A nanobody against a Dinghuibacter receiver domain

The surface this nanobody covers, on a response regulator receiver domain-containing protein from Dinghuibacter, consists of a helix face and neighboring loops. Leucine and phenylalanine side chains lie in the middle, with acidic residues at one edge. All structures and binding effects described here are computed, and none is measured.

Target sequence: MKKVLVIDDEVDFCLLMKQFLQRKGYAVEIAHTLAEGLDKLQEYHPDLVFLDNNLPDGTGWEMAFSLMRLHPKLKINLISAFKNLMTPVDSQQVRVLEKPVSFSALEAYLY

Starting binder: DVQLQASGGGSVQAGGSLRLSCVASQNVFEGALVGWYRQVPGSQRERVALILEGYIFYAGSVEGRFTISRDNAKNSIYLQMNNLKPEDSAVYYCRALKDDDYWGQGTQVTVSS

This is the structural model for those sequences.
Amino acid sequence: MKKVLVIDDEVDFCLLMKQFLQRKGYAVEIAHTLAEGLDKLQEYHPDLVFLDNNLPDGTGWEMAFSLMRLHPKLKINLISAFKNLMTPVDSQQVRVLEKPVSFSALEAYLY
Amino acid sequence: DVQLQASGGGSVQAGGSLRLSCVASQNVFEGALVGWYRQVPGSQRERVALILEGYIFYAGSVEGRFTISRDNAKNSIYLQMNNLKPEDSAVYYCRALKDDDYWGQGTQVTVSS
């Protein structure tokens, strides 16, 4: 079973996103801060991370750079209000979803 | 200026039913995370039911008894509340979250034993 970690501080969205992902056959863990996300990433070993850019303790962009170097097989879907703010990395590892996130659009970002 | 107007509250005996409605002055429910929340004085507001694109969450205390629904053509969301219990007594608020976060003013539900 593929494992997903969702890092987003909007609790109500995370509840619905978990249901969506579970119906697609994923195991799902949720974190609401970057720090909690890092802890769960090390313990849970997810195949895919959905990472919100705006979090209480930092930005998802900065964490995404670190994750790419440390976990080269990890797929990262970064959630941002600024789609045209280009990723600084031209890579298949990181993709950007524009807010507001729709579940129909999320299907394109799954395996 | 967007306004959410919640209605349908009232007093019922335990075991009874109520249907809450929330009407928006503009099209804010389509594509939004929408929900019903409730609050008892002195407590934090709790989520009751949420819906986004057909994916629905219910609080465990109401699952099987409450049903959330949305009618985008009428700019409305609903909460059908069956088999009501005194513990369901609260002010119920509707919410729409998309680009902005909109809240209704609430409607009182009182369930007597």

Numbering is sequential along each chain, not by an antibody scheme. In the starting model, binder Leu33, Leu50 and Leu52 cover target Asp12, Phe13, Leu16 and Phe103. Binder Arg47 and Arg95 form salt bridges with target Asp12, to which binder Tyr37 hydrogen-bonds, and Arg95 also pairs with target Glu10. Every mutation is made in the binder, on the best design so far, called the current lead.

The first trial combines Y55V, F57I and D99Y. In CDR2, Tyr55 lies against target Gln19, Phe20, Arg23 and Phe103, and Phe57 against Leu15; in CDR3, Asp99 only grazes target Pro100. The variant's engagement with the target likely intensifies, and it becomes the current lead. Val55 trades Arg23 for Leu16, Ile57 adds Leu16 and Gln19, and Tyr99 rests on Pro100. Binder Leu52 also reaches Leu16. Compact branched side chains may fit the helix better, though no mutation can be credited alone.

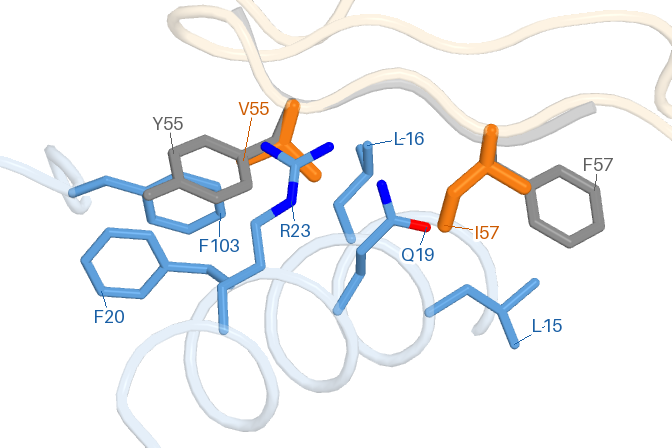
Y55V and F57I near target Leu15, Leu16, Gln19, Phe20, Arg23 and Phe103, with old side chains gray, new ones orange and target residues blue. Here and below, any dashes link polar atoms that lie close in one sampled model; the text counts only contacts that most of the models share.

The next trial applies V55R, I57V and Y99G to the residues that now touch target Leu15, Leu16, Gln19, Phe20, Phe103 and Pro100. In this variant, the binder's predicted hold is far weaker. No reliable pose emerges, but adding charge to a nonpolar patch while trimming other contacts is a plausible cause.

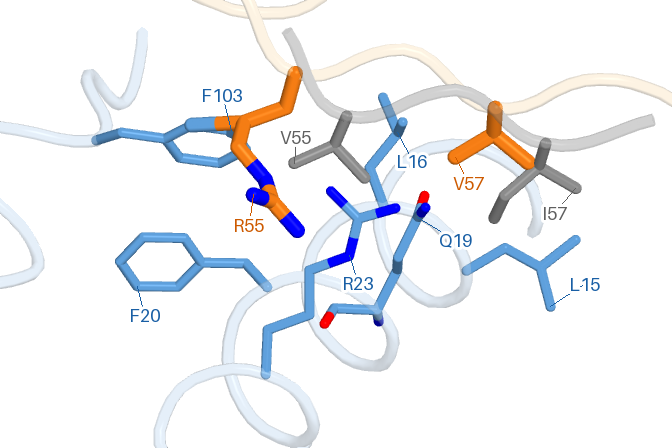
V55R and I57V near target Leu16, Phe20, Arg23 and Phe103.

L50W, I56T and I57F all fall in CDR2. Leu50 sits on target Asp12 and Leu16, the Ile56 backbone hydrogen-bonds to Gln19, and Ile57 meets Leu15, Leu16 and Gln19. The binder carrying them is predicted to underperform the current lead by a wide margin, and its placement is uncertain. Since the starting design accommodates Phe57, crowding by tryptophan is a likelier explanation.

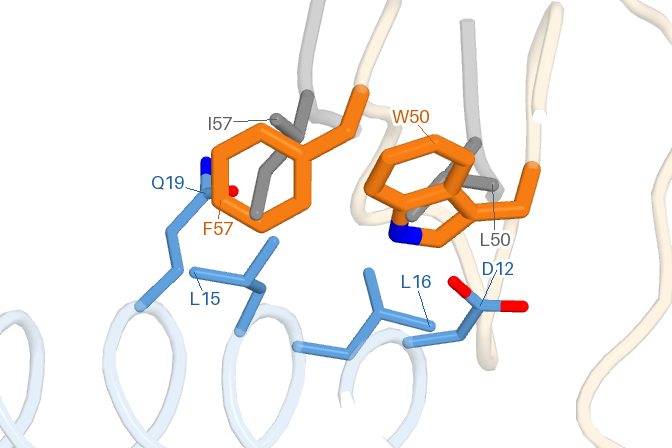
L50W and I57F near target Asp12, Leu15, Leu16 and Gln19.

Y99E replaces the ring that rests on target Pro100. The variant's engagement likely fades. Glutamate still touches the proline, but an aromatic face probably complements that nonpolar ring better than a carboxylate does.

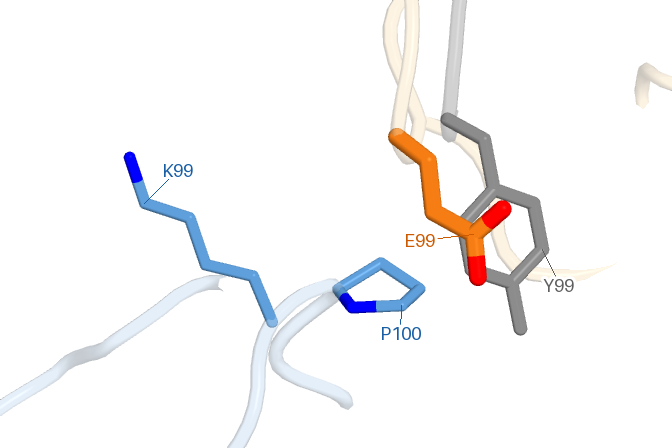
Y99E beside target Lys99 and Pro100.

L50I moves the branch point of the side chain lying on target Asp12 and Leu16. The binder's predicted hold is stronger, and this variant becomes the current lead. Ile50 keeps the same partners, while binder Leu52 loses touch with Leu16. The contacts do not explain the gain, which may reflect a closer fit of shape.

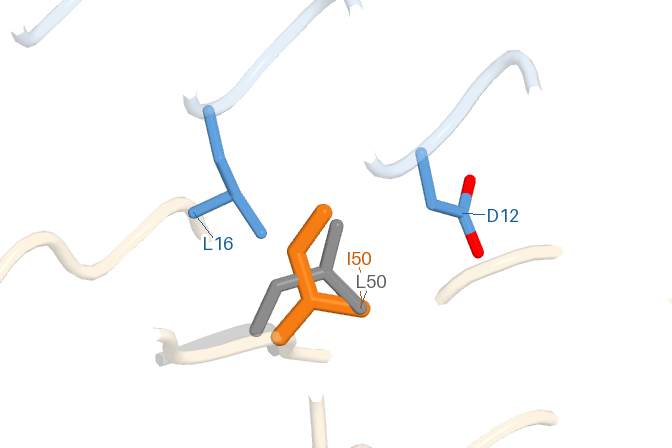
L50I beside target Asp12 and Leu16.

I56R alters a residue that meets target Gln19 through its backbone. The binder carrying it is expected to roughly match the current lead, which is retained. The hydrogen bond persists, as is reasonable for an interaction that needs no particular side chain.

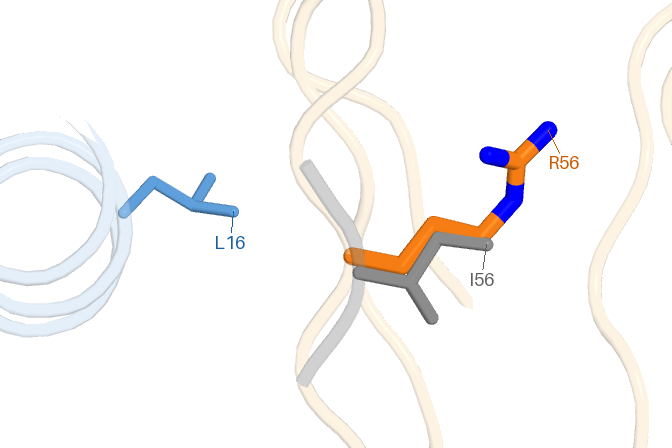
I56R with target Leu16.

L52N puts a polar amide where leucine touches target Phe13 and Phe103. Engagement likely remains steady, and Leu52 stays for now. Asparagine keeps Phe103 and gives up Phe13, suggesting that this position need not be hydrophobic.

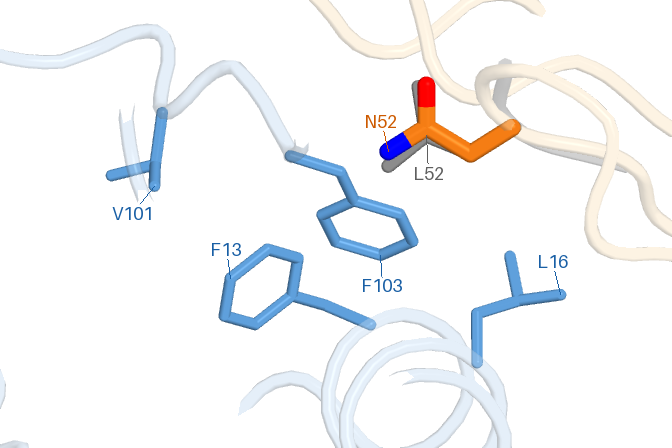
L52N among target Phe13, Leu16, Val101 and Phe103.

L33V, E53L and Y99S are tried together. Leu33, in CDR1, touches target Asp12, Phe13 and Leu16; Glu53 hydrogen-bonds to Ser102 and the Phe103 backbone; Tyr99 covers Pro100. The binder's computed hold is much weaker, with no dependable model of the complex. Leucine cannot make glutamate's side-chain hydrogen bonds, and the other replacements offer less packing surface, so any of them could contribute.

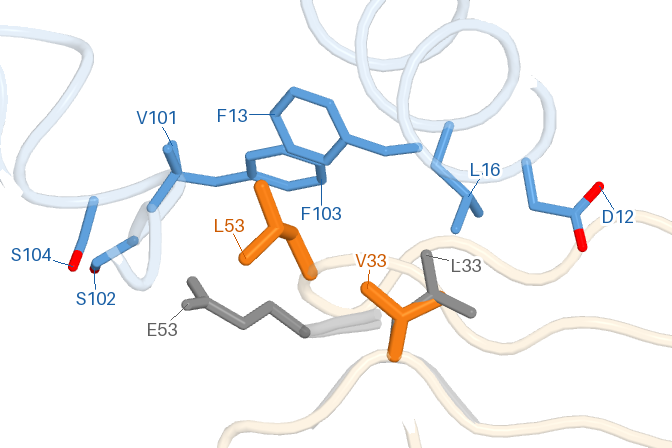
L33V and E53L, overlaid on the earlier pose, near target Asp12, Phe13, Leu16, Ser102 and Phe103.

Another trial joins I50L, E53D and V55F. Ile50 contacts target Asp12 and Leu16, Glu53 bonds to Ser102 and Phe103, and Val55 lies among Leu16, Gln19, Phe20 and Phe103. This binder is predicted to fall far short of the current lead, and it finds no convincing pose. Leu50 and an aromatic residue at 55 are both accommodated in the starting design, so aspartate's shorter reach is a suspect, though an unproven one.

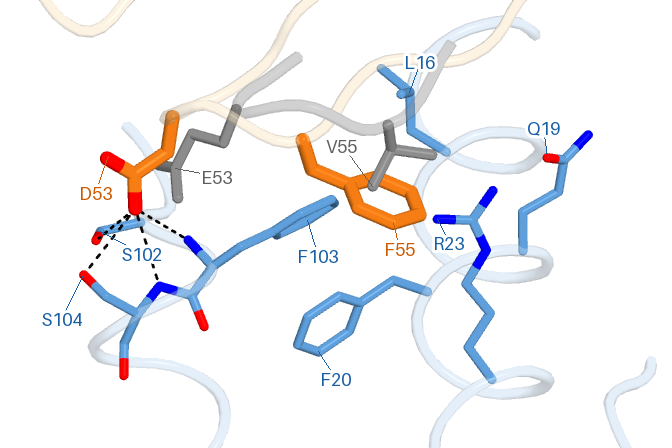
E53D and V55F near target Leu16, Phe20, Ser102, Phe103 and Ser104.

I50R brings a positive charge to the position over target Asp12 and Leu16. Engagement likely fades sharply. The pose is unresolved, but any attraction to Asp12, already paired with binder arginines, is probably outweighed by forcing a long, charged group against Leu16.

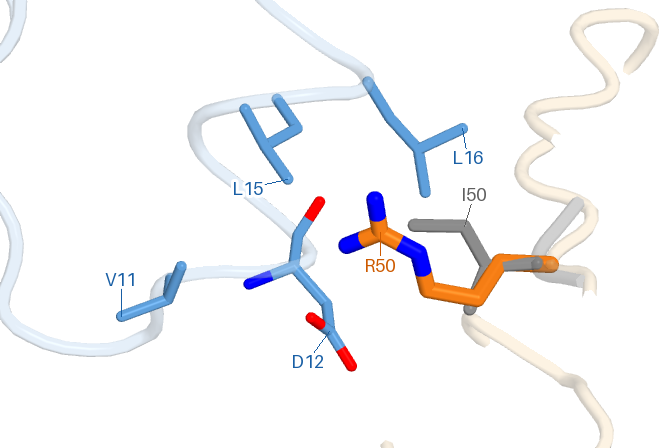
I50R, overlaid on the earlier pose, near target Val11, Asp12, Leu15 and Leu16.

I50F offers the same Asp12 and Leu16 site an aromatic ring. The binder's predicted hold is far weaker, and no trustworthy pose is found. Hydrophobicity alone appears insufficient; the space may be too tight for a ring, consistent with the earlier tryptophan variant.

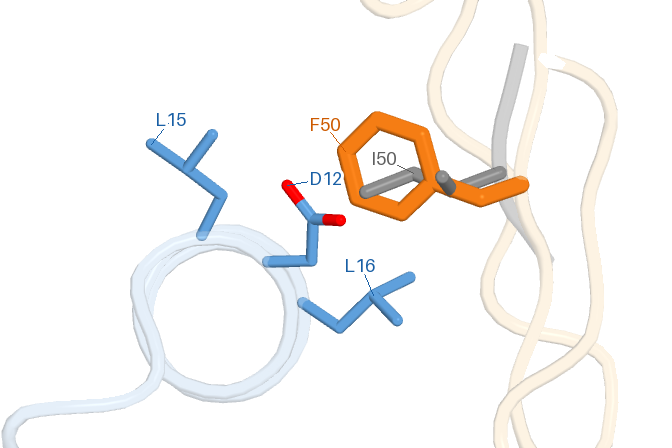
I50F near target Asp12, Leu15 and Leu16.

E53M, I56T and I57T change the residue bonded to target Ser102 and Phe103, the backbone link to Gln19, and the side chain covering Leu15 and Leu16. This binder is expected to underperform the current lead greatly and cannot be placed reliably. Position 56 tolerates arginine, so the loss of the carboxylate at 53 or of nonpolar surface at 57 seems more likely responsible.

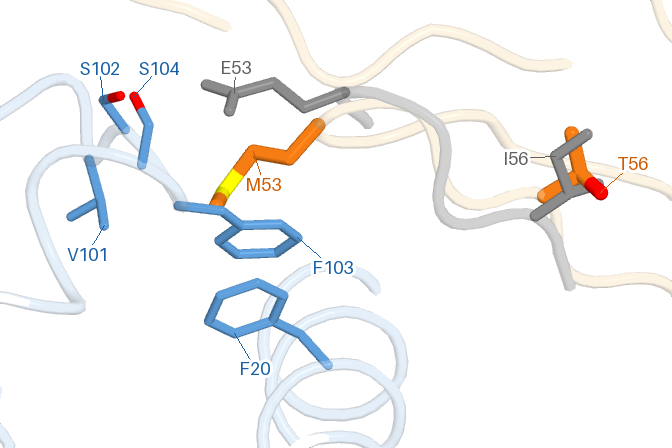
E53M and I56T, overlaid on the earlier pose, near target Phe20, Val101, Ser102, Phe103 and Ser104.

I50M exchanges the branched side chain on target Asp12 and Leu16 for an unbranched one. Engagement likely fades. Methionine keeps both partners, and binder Leu52 regains Leu16, so no lost contact accounts for the decline. A flexible chain may pay more to settle into place than isoleucine does.

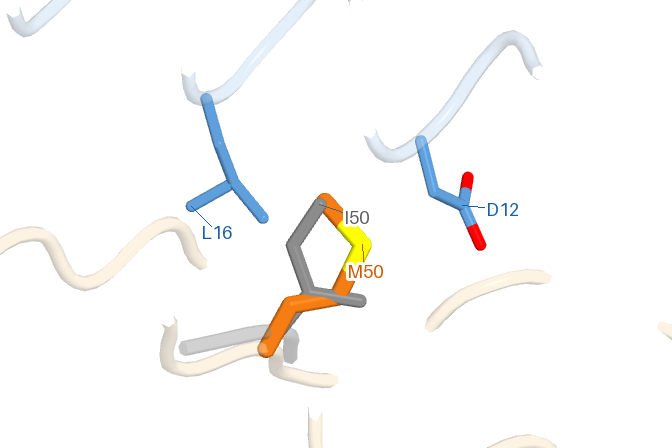
I50M beside target Asp12 and Leu16.

L33K substitutes lysine for the leucine touching target Asp12, Phe13 and Leu16. The binder's modelled hold is much weaker, and its position is uncertain. Despite the acidic residues nearby, burying a charge against Phe13 and Leu16 is probably costly.

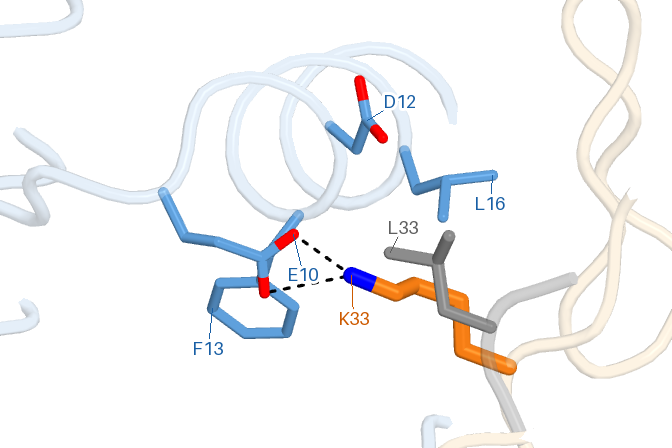
L33K near target Glu10, Asp12, Phe13 and Leu16.

I50E places an acid where isoleucine meets target Asp12 and Leu16. This binder is predicted to trail the current lead by far, without a credible pose. Glutamate would likely repel Asp12 and shed water beside Leu16 with little compensation.

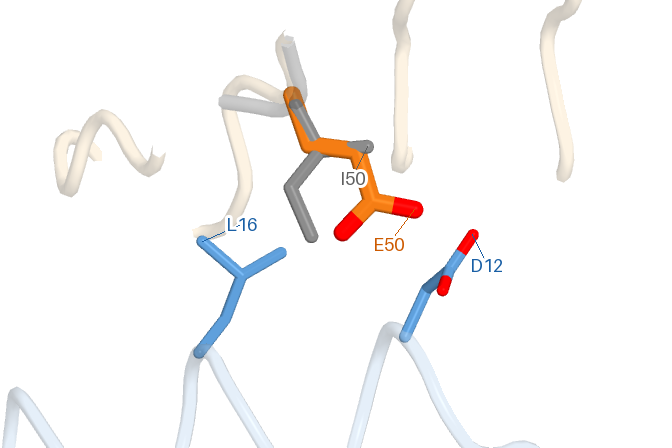
I50E, overlaid on the earlier pose, beside target Asp12 and Leu16.

L52K introduces lysine where leucine contacts target Phe13 and Phe103. Engagement likely intensifies, and the variant becomes the current lead. Lys52 leaves Phe13, keeps Phe103 and hydrogen-bonds to the backbone of target Val101, while binder Ile57 slips away from Gln19. Lysine can lay its hydrocarbon stem against a ring while its amine reaches a carbonyl, which may explain a gain that the shorter asparagine does not provide.

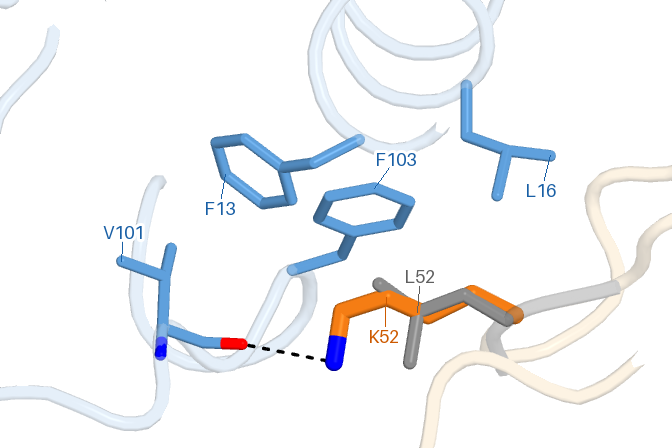
L52K among target Phe13, Leu16, Val101 and Phe103.

The best design overall carries L50I, L52K, Y55V, F57I and D99Y. It is predicted to bind far better than the starting nanobody, and its interface is modelled with confidence.

Final binder: DVQLQASGGGSVQAGGSLRLSCVASQNVFEGALVGWYRQVPGSQRERVAIIKEGVIIYAGSVEGRFTISRDNAKNSIYLQMNNLKPEDSAVYYCRALKYDDYWGQGTQVTVSS

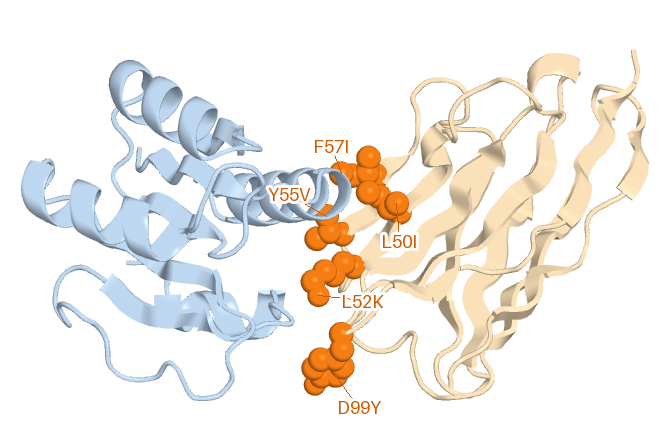
The whole final complex, with the target pale blue, the binder pale orange and side chains that differ from the start as orange spheres.

The predictions favor a compact aliphatic core over target Leu16 and its neighbors: leucine at binder position 33 and isoleucine at 50, supported by Val55 and Ile57, which are tested only in combinations. Position 50 appears to demand a precise shape, with leucine and methionine less favored than isoleucine. Aromatic bulk or either charge at 50, and lysine at 33, are best avoided.

Polar groups are favored around that core. Binder Tyr37, Arg47 and Arg95, never varied, serve the target's acidic edge at Glu10 and Asp12. The target segment from Val101 to Ser104 suits a long hydrogen-bond donor at binder position 52 and probably glutamate at 53, although that residue is never changed alone. Target Pro100 favors tyrosine over glutamate at binder position 99, while position 56, which contributes through its backbone, appears to leave room for variation.